User: What surface does this minibinder cover on its target, 7-carboxy-7-deazaguanine synthase from Bacteroidales?

Target: MTYKINEIFYSLQGEGFWTGTPSIFIRFSGCNLQCAFCDTRHKEGNMMSEEEILNSTKKFPAKHVVLTGGEPSLFVKETLLEKLHAQGKFIAIETNGTHELPKGIDWVTLSPKNNFQQKADLILKHCDELKIVYTKAEFNPYLDIKAKHRYLQPCDTGNLAENKKILQATINFIKANPIWRLSLQTHKIIGVQ

Starting binder: NEYERLKRMIELTEQQIEVMYEFLLKARRQGNKEGEEIVENIIDQLWQRLARLQKQAAAEKSR

Computed backbone of the complex, before any changes:
């Protein structure tokens, strides 16, 4: 079994429930949403066997593996997940929710697109963590999804004044809707990578 | 297996706590009072999370 992998890297999880956790990121190439941003460059990657992937993940001392990329649910199979579990890994997936998940995922972070192209409907109905990037009050809260944890993350626009405005709006929204939690990028606040 | 999953979550939460104490020490050395307060609050929340996960794992083991 081979996969097209954009990169495998070791870093801290910067967002959501597992913020600050040492993590091995497996970035899959390819996505099922053909938006204006998804050009051919996001399909770049190296073909890797399961053994090559497992050799890469074995090098790092962390147990937290994050499946990410384009859309990892399109590609990942149970055999890879079983072998990662044999290494003692805890397997998280970051998904847009448009595809069924294989068995063996330990943690589901759902980040649905507010504006799916055409009929790309959300098919996942439950997750461990629903995380929405907050820009404006008019967003779909996905209250019909059974989520154990709900996070709003203030959008980083690259503009300091705009970011402060968005952060304040996010806080005000959470105060009015306390089912949501604030996702802070703690590593940026402290100045660590 | 839910018990094994909970055990893994406990381990990750313990790692989060360790990392956040390192962030706390860095914030203190920098004189970053805002960062210090934020990290202290996160540490308190993580200890509460750890206690809940340990209770859940004990209950799951008894099944």
């Amino acid at each position: 079994m081979t996969y097209k992998i954009n990169e495998i890297f070791y870093s801290l999880q910067g967002e959501g429930f597992w913020t600050g956790t040492p993590s091995i990121f497996i970035r899959f190439s390819g996505c099922n949403l053909q938006c204006a941003f998804c050009d051919t460059r996001h399909k770049e990657g190296n073909m890797m066997s399961e053994e090559e992937i497992l050799n890469s993940t074995k090098k790092f001392p962390a147990k937290h593996v994050v499946l990410t990329g384009g859309e990892p649910s399109l590609f990942v199979k149970e055999t890879l997940l079983e072998k990662l579990h044999a290494q003692g890994k805890f397997i998280a997936i970051e998904t847009n929710g448009t595809h069924e998940l294989p068995k063996g995922i330990d943690w589901v972070t759902l980040s649905p697109k507010n504006n799916f192209q055409q009929k790309a409907d959300l098919i996942l109905k439950h997750c461990d963590e629903l995380k929405i990037v907050y820009t404006k009050a008019e967003f779909n809260p996905y209250l019909d999804i059974k989520a154990k944890h709900r996070y709003l993350q203030p959008c980083d626009t690259g503009n300091l004044a705009e970011n402060k405005k968005i952060l304040q709006a996010t806080i005000n929204f959470i105060k009015a809707n306390p089912i949501w939690r604030l996702s802070l990028q703690t590593h940026k606040i402290i100045g660590v990578q | 297996n839910e018990y094994e999953r909970l055990k893994r979550m406990i381990e990750l939460t313990e790692q989060q706590i360790e990392v956040m104490y390192e962030f706390l020490l860095k914030a203190r050395r920098q004189g970053n009072k805002e960062g210090e307060e934020i990290v202290e609050n996160i540490i308190d929340q993580l200890w509460q999370r750890l206690a809940r996960l340990q209770k859940q794992a004990a209950a799951e083991k008894s099944r």

Model: Its two helices cover the target's F17 to P22 stretch, the nearby aromatics F90 and W107, and a largely nonpolar segment from T186 to V192. Charged target residues such as K63 and D128 lie along the edge. Every structure and effect on binding here is computed, not measured. Mutations are always in the binder, and the residues they contact are the target's.

User: The first variant has V19A and M20Q. In the first helix, V19 rests on G20 and P22, and M20 on T19 and T186. Is it predicted to strengthen or weaken binding?

Model: To weaken it greatly, leaving no reliable pose. A smaller side chain beside a more polar one probably removes too much nonpolar contact. The starting binder remains the working design.

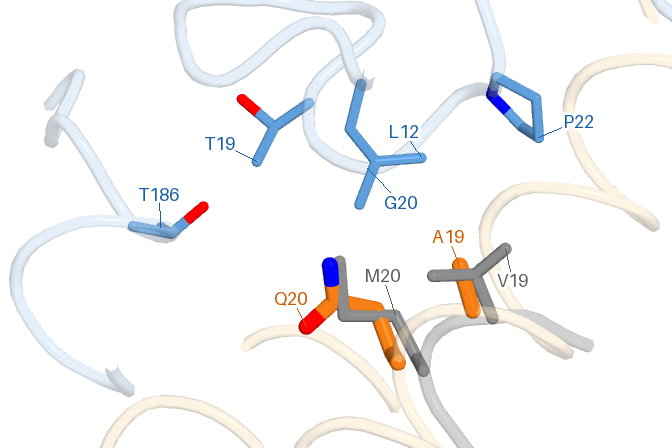
V19A and M20Q near target G20, P22, T19 and T186, with old side chains gray, new ones orange and target residues blue. These views use one predicted model apiece and draw its polar contacts as dashes; the text follows the consensus of the predictions, so the two can differ.

User: What about Q16W with Q30Y? Q16 hydrogen-bonds to the backbone of F17 and T19 and lies against W18 and T21, while Q30 bonds to the backbone of I190. Does the pair gain affinity?

Model: No, predicted affinity falls sharply, and the binder has no dependable placement. Bulky rings probably cannot reproduce the hydrogen bonds of those glutamine amides.

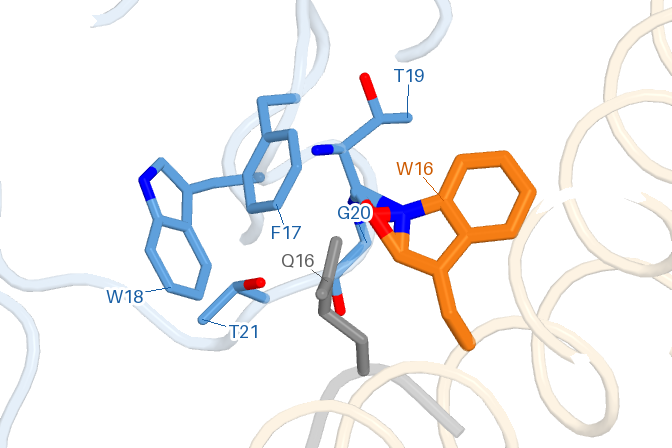
Q16W beside target F17, W18, T19 and T21.

User: E11 forms a salt bridge with K63, and R49, in the second helix, lies on F17 and bonds to its backbone. In the model, do E11K and R49M tighten or loosen the complex?

Model: They loosen it so much that the pose is uncertain. Lysine would face a like charge, and methionine cannot donate arginine's hydrogen bond. Either could be responsible.

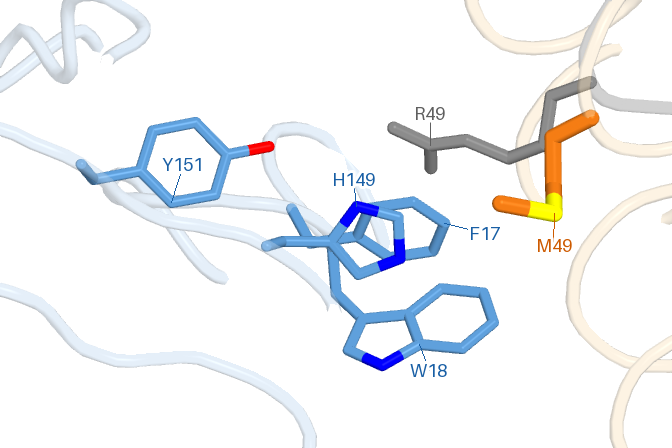
R49M near target F17, W18 and Y151.

User: Rate R5E with M20Q. R5 bonds to the D106 backbone and pairs with D128, though it sits near the positive K148. M20 touches T19 and T186.

Model: Very harmful, most likely, as no convincing complex emerges. Glutamate may repel D128, but M20Q also appeared in an earlier large loss, so the charge reversal cannot take all the blame.

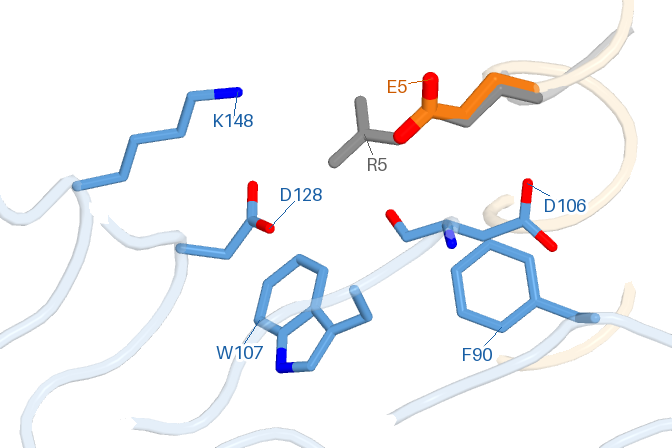
R5E overlaid on the working design's pose, near target D106, D128 and K148.

User: E11Y replaces the salt bridge partner of K63, and M20F changes the residue on T19 and T186. Is predicted binding stronger or weaker?

Model: Stronger, and this becomes the working design. Y11 lies against K63, and F20 keeps both threonine contacts. Binder Q15 gains a contact with P22, while binder I38 leaves I189. The rings plausibly offer broader nonpolar surfaces, though their separate contributions are unknown.

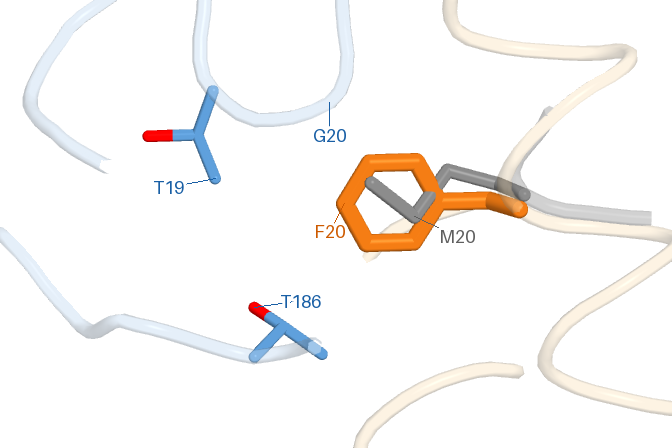
M20F beside target T19, G20 and T186.

User: Do M9D and L12I raise affinity? M9 sits against W18, F90 and W107, and binder L12 against W18, T21, H64 and F90.

Model: No, predicted affinity drops steeply, with no trustworthy pose. Burying aspartate among aromatic rings should be costly, and isoleucine branches closer to the backbone than leucine, so it may fit poorly.

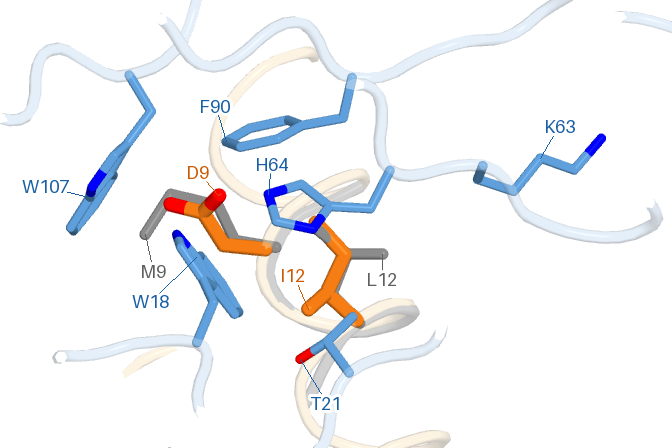
M9D and L12I overlaid on the working design's pose, near target W18, H64, F90 and W107.

User: L12H changes that same leucine, and R49Q changes the arginine on F17, which is also near the positive R181. Is the modelled complex tighter or looser?

Model: Far looser, without a settled pose. Histidine is probably too polar for the leucine's aromatic surroundings, and the shorter glutamine may not reach F17. Any relief of repulsion from R181 does not appear to compensate.

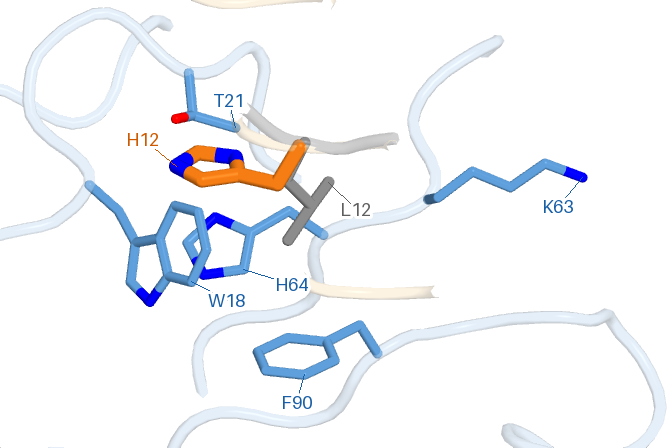
L12H overlaid on the working design's pose, near target W18, T21, H64 and F90.

User: How do K26W and Q30Y rate? Late in the first helix, K26 touches V192 and Q30 bonds to the I190 backbone.

Model: Very harmful, by the prediction. Neither ring holds a consistent contact. Binder R8 also loses G88, F20 loses T186 and F23 loses V192, which suggests that the disturbance spreads along the helix.

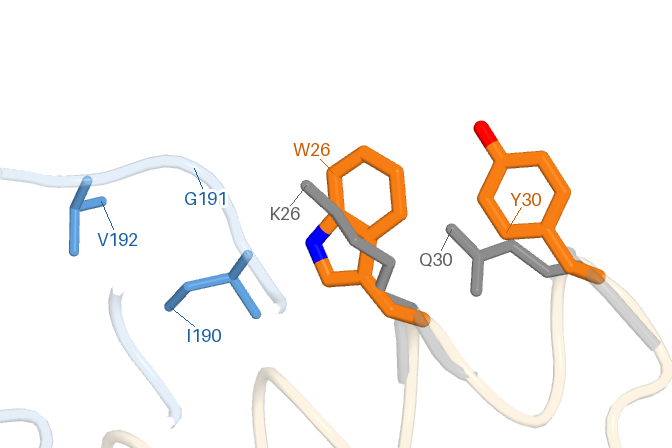
K26W and Q30Y near target I190, G191 and V192.

User: In the second helix, I42 only grazes T186 and Q45 has no regular partner. Are I42H and Q45E predicted to strengthen or weaken binding?

Model: To strengthen it, so both join the working design. H42 rests on L184, and E45 forms a salt bridge with R181. Binder N32, in the loop, now bonds to the I189 backbone, and I38 regains its contact with I189. The pair probably anchors the second helix better by using two previously idle positions.

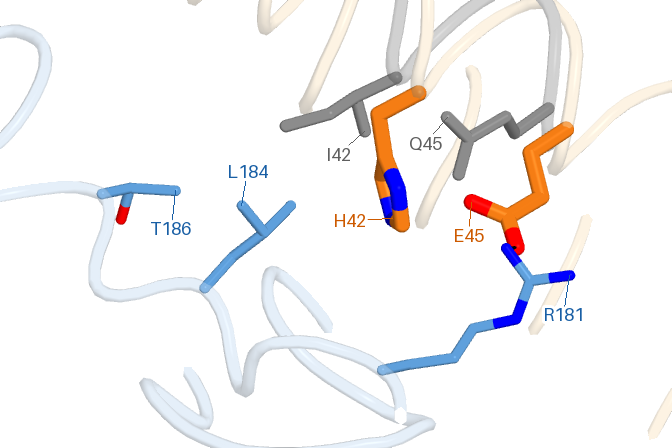
I42H and Q45E near target R181, L184 and T186.

User: Is Q16R with V39Q a gain in affinity? Q16 holds the backbone of F17 and T19, while V39 just brushes I190.

Model: No, the model predicts a large loss and cannot place the binder with confidence. Arginine may be too long for the glutamine's hydrogen bonds, and Q39 would put a polar group by a nonpolar side chain.

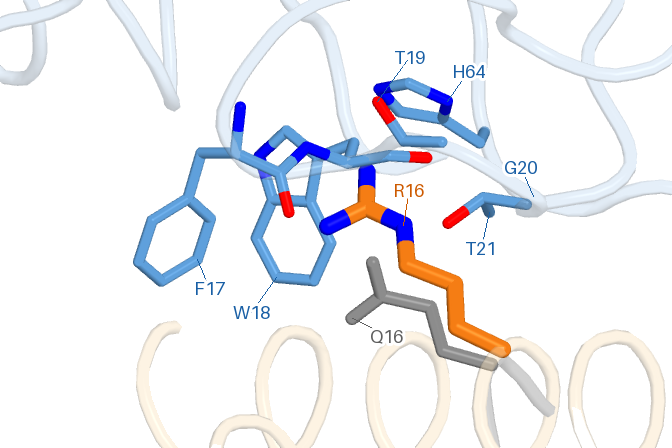
Q16R overlaid on the working design's pose, near target F17, W18, T19 and T21.

User: R5M changes the arginine that engages D106 and D128, and Y11F removes the hydroxyl from the ring on K63. Does the modelled complex tighten or loosen?

Model: It loosens, so neither is kept. F11 still lies on K63, and M5 touches F90 and D106, but the salt bridge and backbone hydrogen bond are gone. Their loss is the likelier cause, although the hydroxyl may also matter.

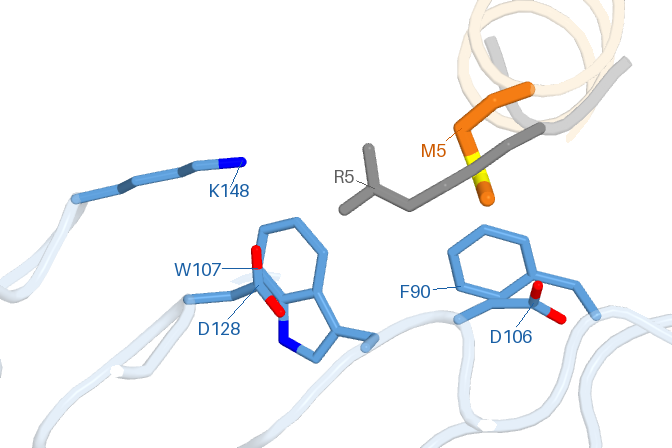
R5M near target F90, D106 and D128.

User: Rate R5Q with Q16E. They replace the partner of D106 and D128 and the partner of the F17 and T19 backbone.

Model: Severely harmful, most likely, with no credible pose. Q5 cannot form a salt bridge. Glutamate has nearly glutamine's shape but lacks its hydrogen-bond donor, and it would bring a charge against the target's backbone.

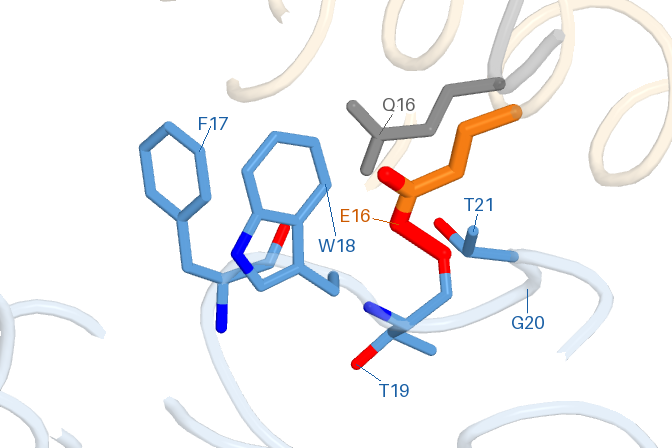
Q16E beside target F17, W18, T19 and T21.

User: Y11 lies on K63, and A27 lightly touches I190. Do Y11Q and A27R make predicted binding stronger or weaker?

Model: Much weaker. Q11 has no lasting contact, and R27 only skims I189 and I190. Binder Q15 loses P22, and both F20 and F23 lose T186. Removing the ring, or wedging arginine into an alanine's space, may shift the helix.

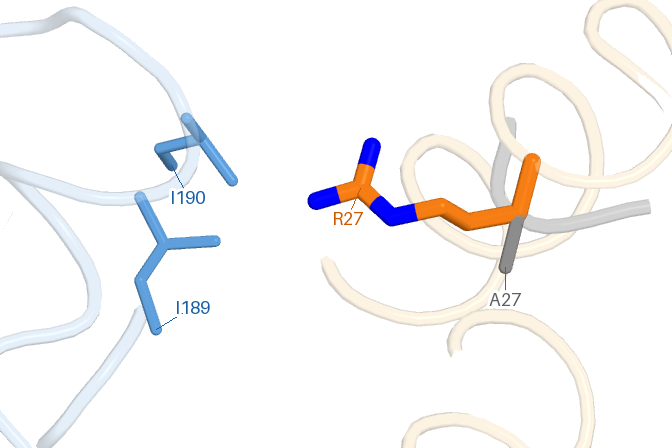
A27R near target I189 and I190.

User: Do L12W and Q16L improve affinity? Both original residues touch W18 and T21, with the leucine also reaching H64 and F90 and the glutamine bonding to the backbone.

Model: No, computed affinity falls a long way, and the pose is unresolved. Tryptophan probably crowds the leucine's site, while leucine at 16 cannot make side-chain hydrogen bonds. More nonpolar bulk does not seem to be enough here.

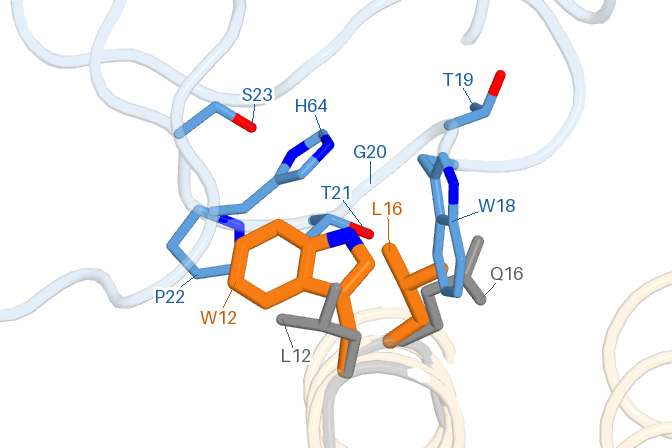
L12W and Q16L overlaid on the working design's pose, near target W18, T19, T21 and H64.

User: G35 grazes I189 and I190, and R52 has no steady partner. In the model, do G35A and R52Q tighten or loosen the complex?

Model: Neither; it scarcely changes, and the working design stays as it is. A35 makes the same faint contacts and Q52 remains unengaged, which suggests that both positions are peripheral. Binder N32 loses its bond to I189 at no evident net cost.

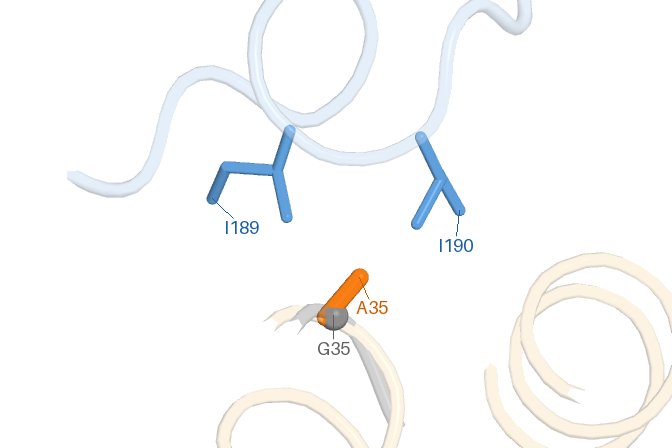
G35A near target I189 and I190.

User: How do R8M and Q56E rate? R8 lies against G88 and F90, and Q56 has no consistent target contact.

Model: Beneficial, the model suggests, and both enter the working design. M8 sits on K63 and F90, plausibly keeping nonpolar contact while removing a positive charge near the lysine. E56 still has no partner, so the contacts do not explain any part it plays.

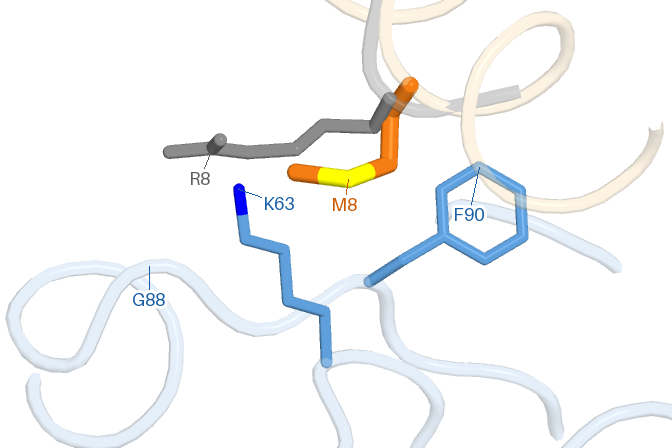
R8M near target K63, G88 and F90.

User: F23 spans the target's L12, T186, I190 and V192, and V39 rests on I190. Are F23V and V39A predicted to strengthen or weaken binding?

Model: To weaken it. V23 reaches only I190, and A39 loses its hold. Binder F20 also loses T186, K26 loses V192, and Q30 loses its bond to I190. The smaller side chains probably leave this nonpolar patch underfilled.

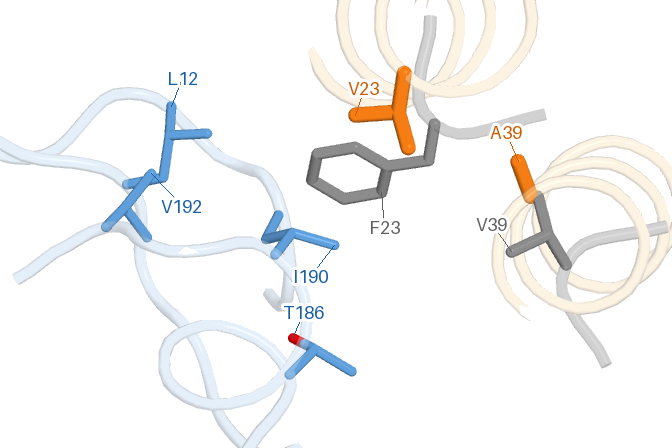
F23V and V39A near target L12, T186, I190 and V192.

User: Which design is best overall, and what does this target want?

Model: The best carries R8M, E11Y, M20F, I42H, Q45E and Q56E. It has a confidently modelled interface and is predicted to bind far better than the start.

Final binder: NEYERLKMMIYLTEQQIEVFYEFLLKARRQGNKEGEEIVENHIDELWQRLARLQKEAAAEKSR

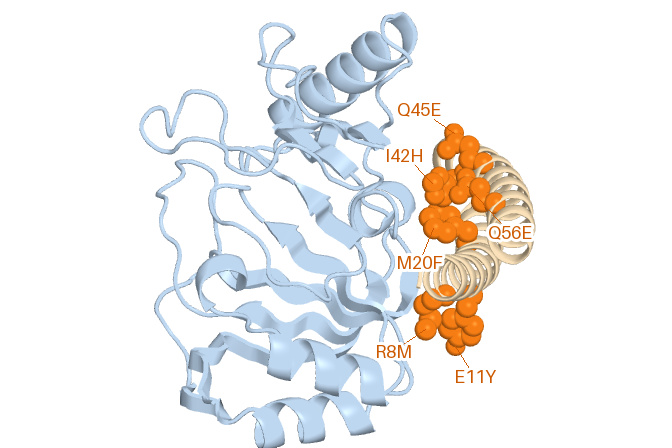
The whole final complex, with the target pale blue, the binder pale orange and side chains that differ from the start as orange spheres.

Because the mutations came in pairs, individual preferences are inferences. The predictions favor a nonpolar face on the binder's first helix: methionines at 8 and 9 and leucine at 12 against the target's aromatic cluster, tyrosine at 11 on K63, valine at 19 on G20, and phenylalanines at 20 and 23 around T186.

They also favor well-placed polar groups. Binder Q16, Q30 and R49 bond to the target's backbone, and R5 pairs with D128. On the second helix, histidine at 42 and glutamate at 45 suit the target's L184 and R181, while I38 and V39 cover I189 and I190.

The predictions argue against replacing binder R5, L12 or Q16, putting polar side chains at 9 or 20, shrinking 23 and 39 together, and adding bulk at 26, 27 or 30.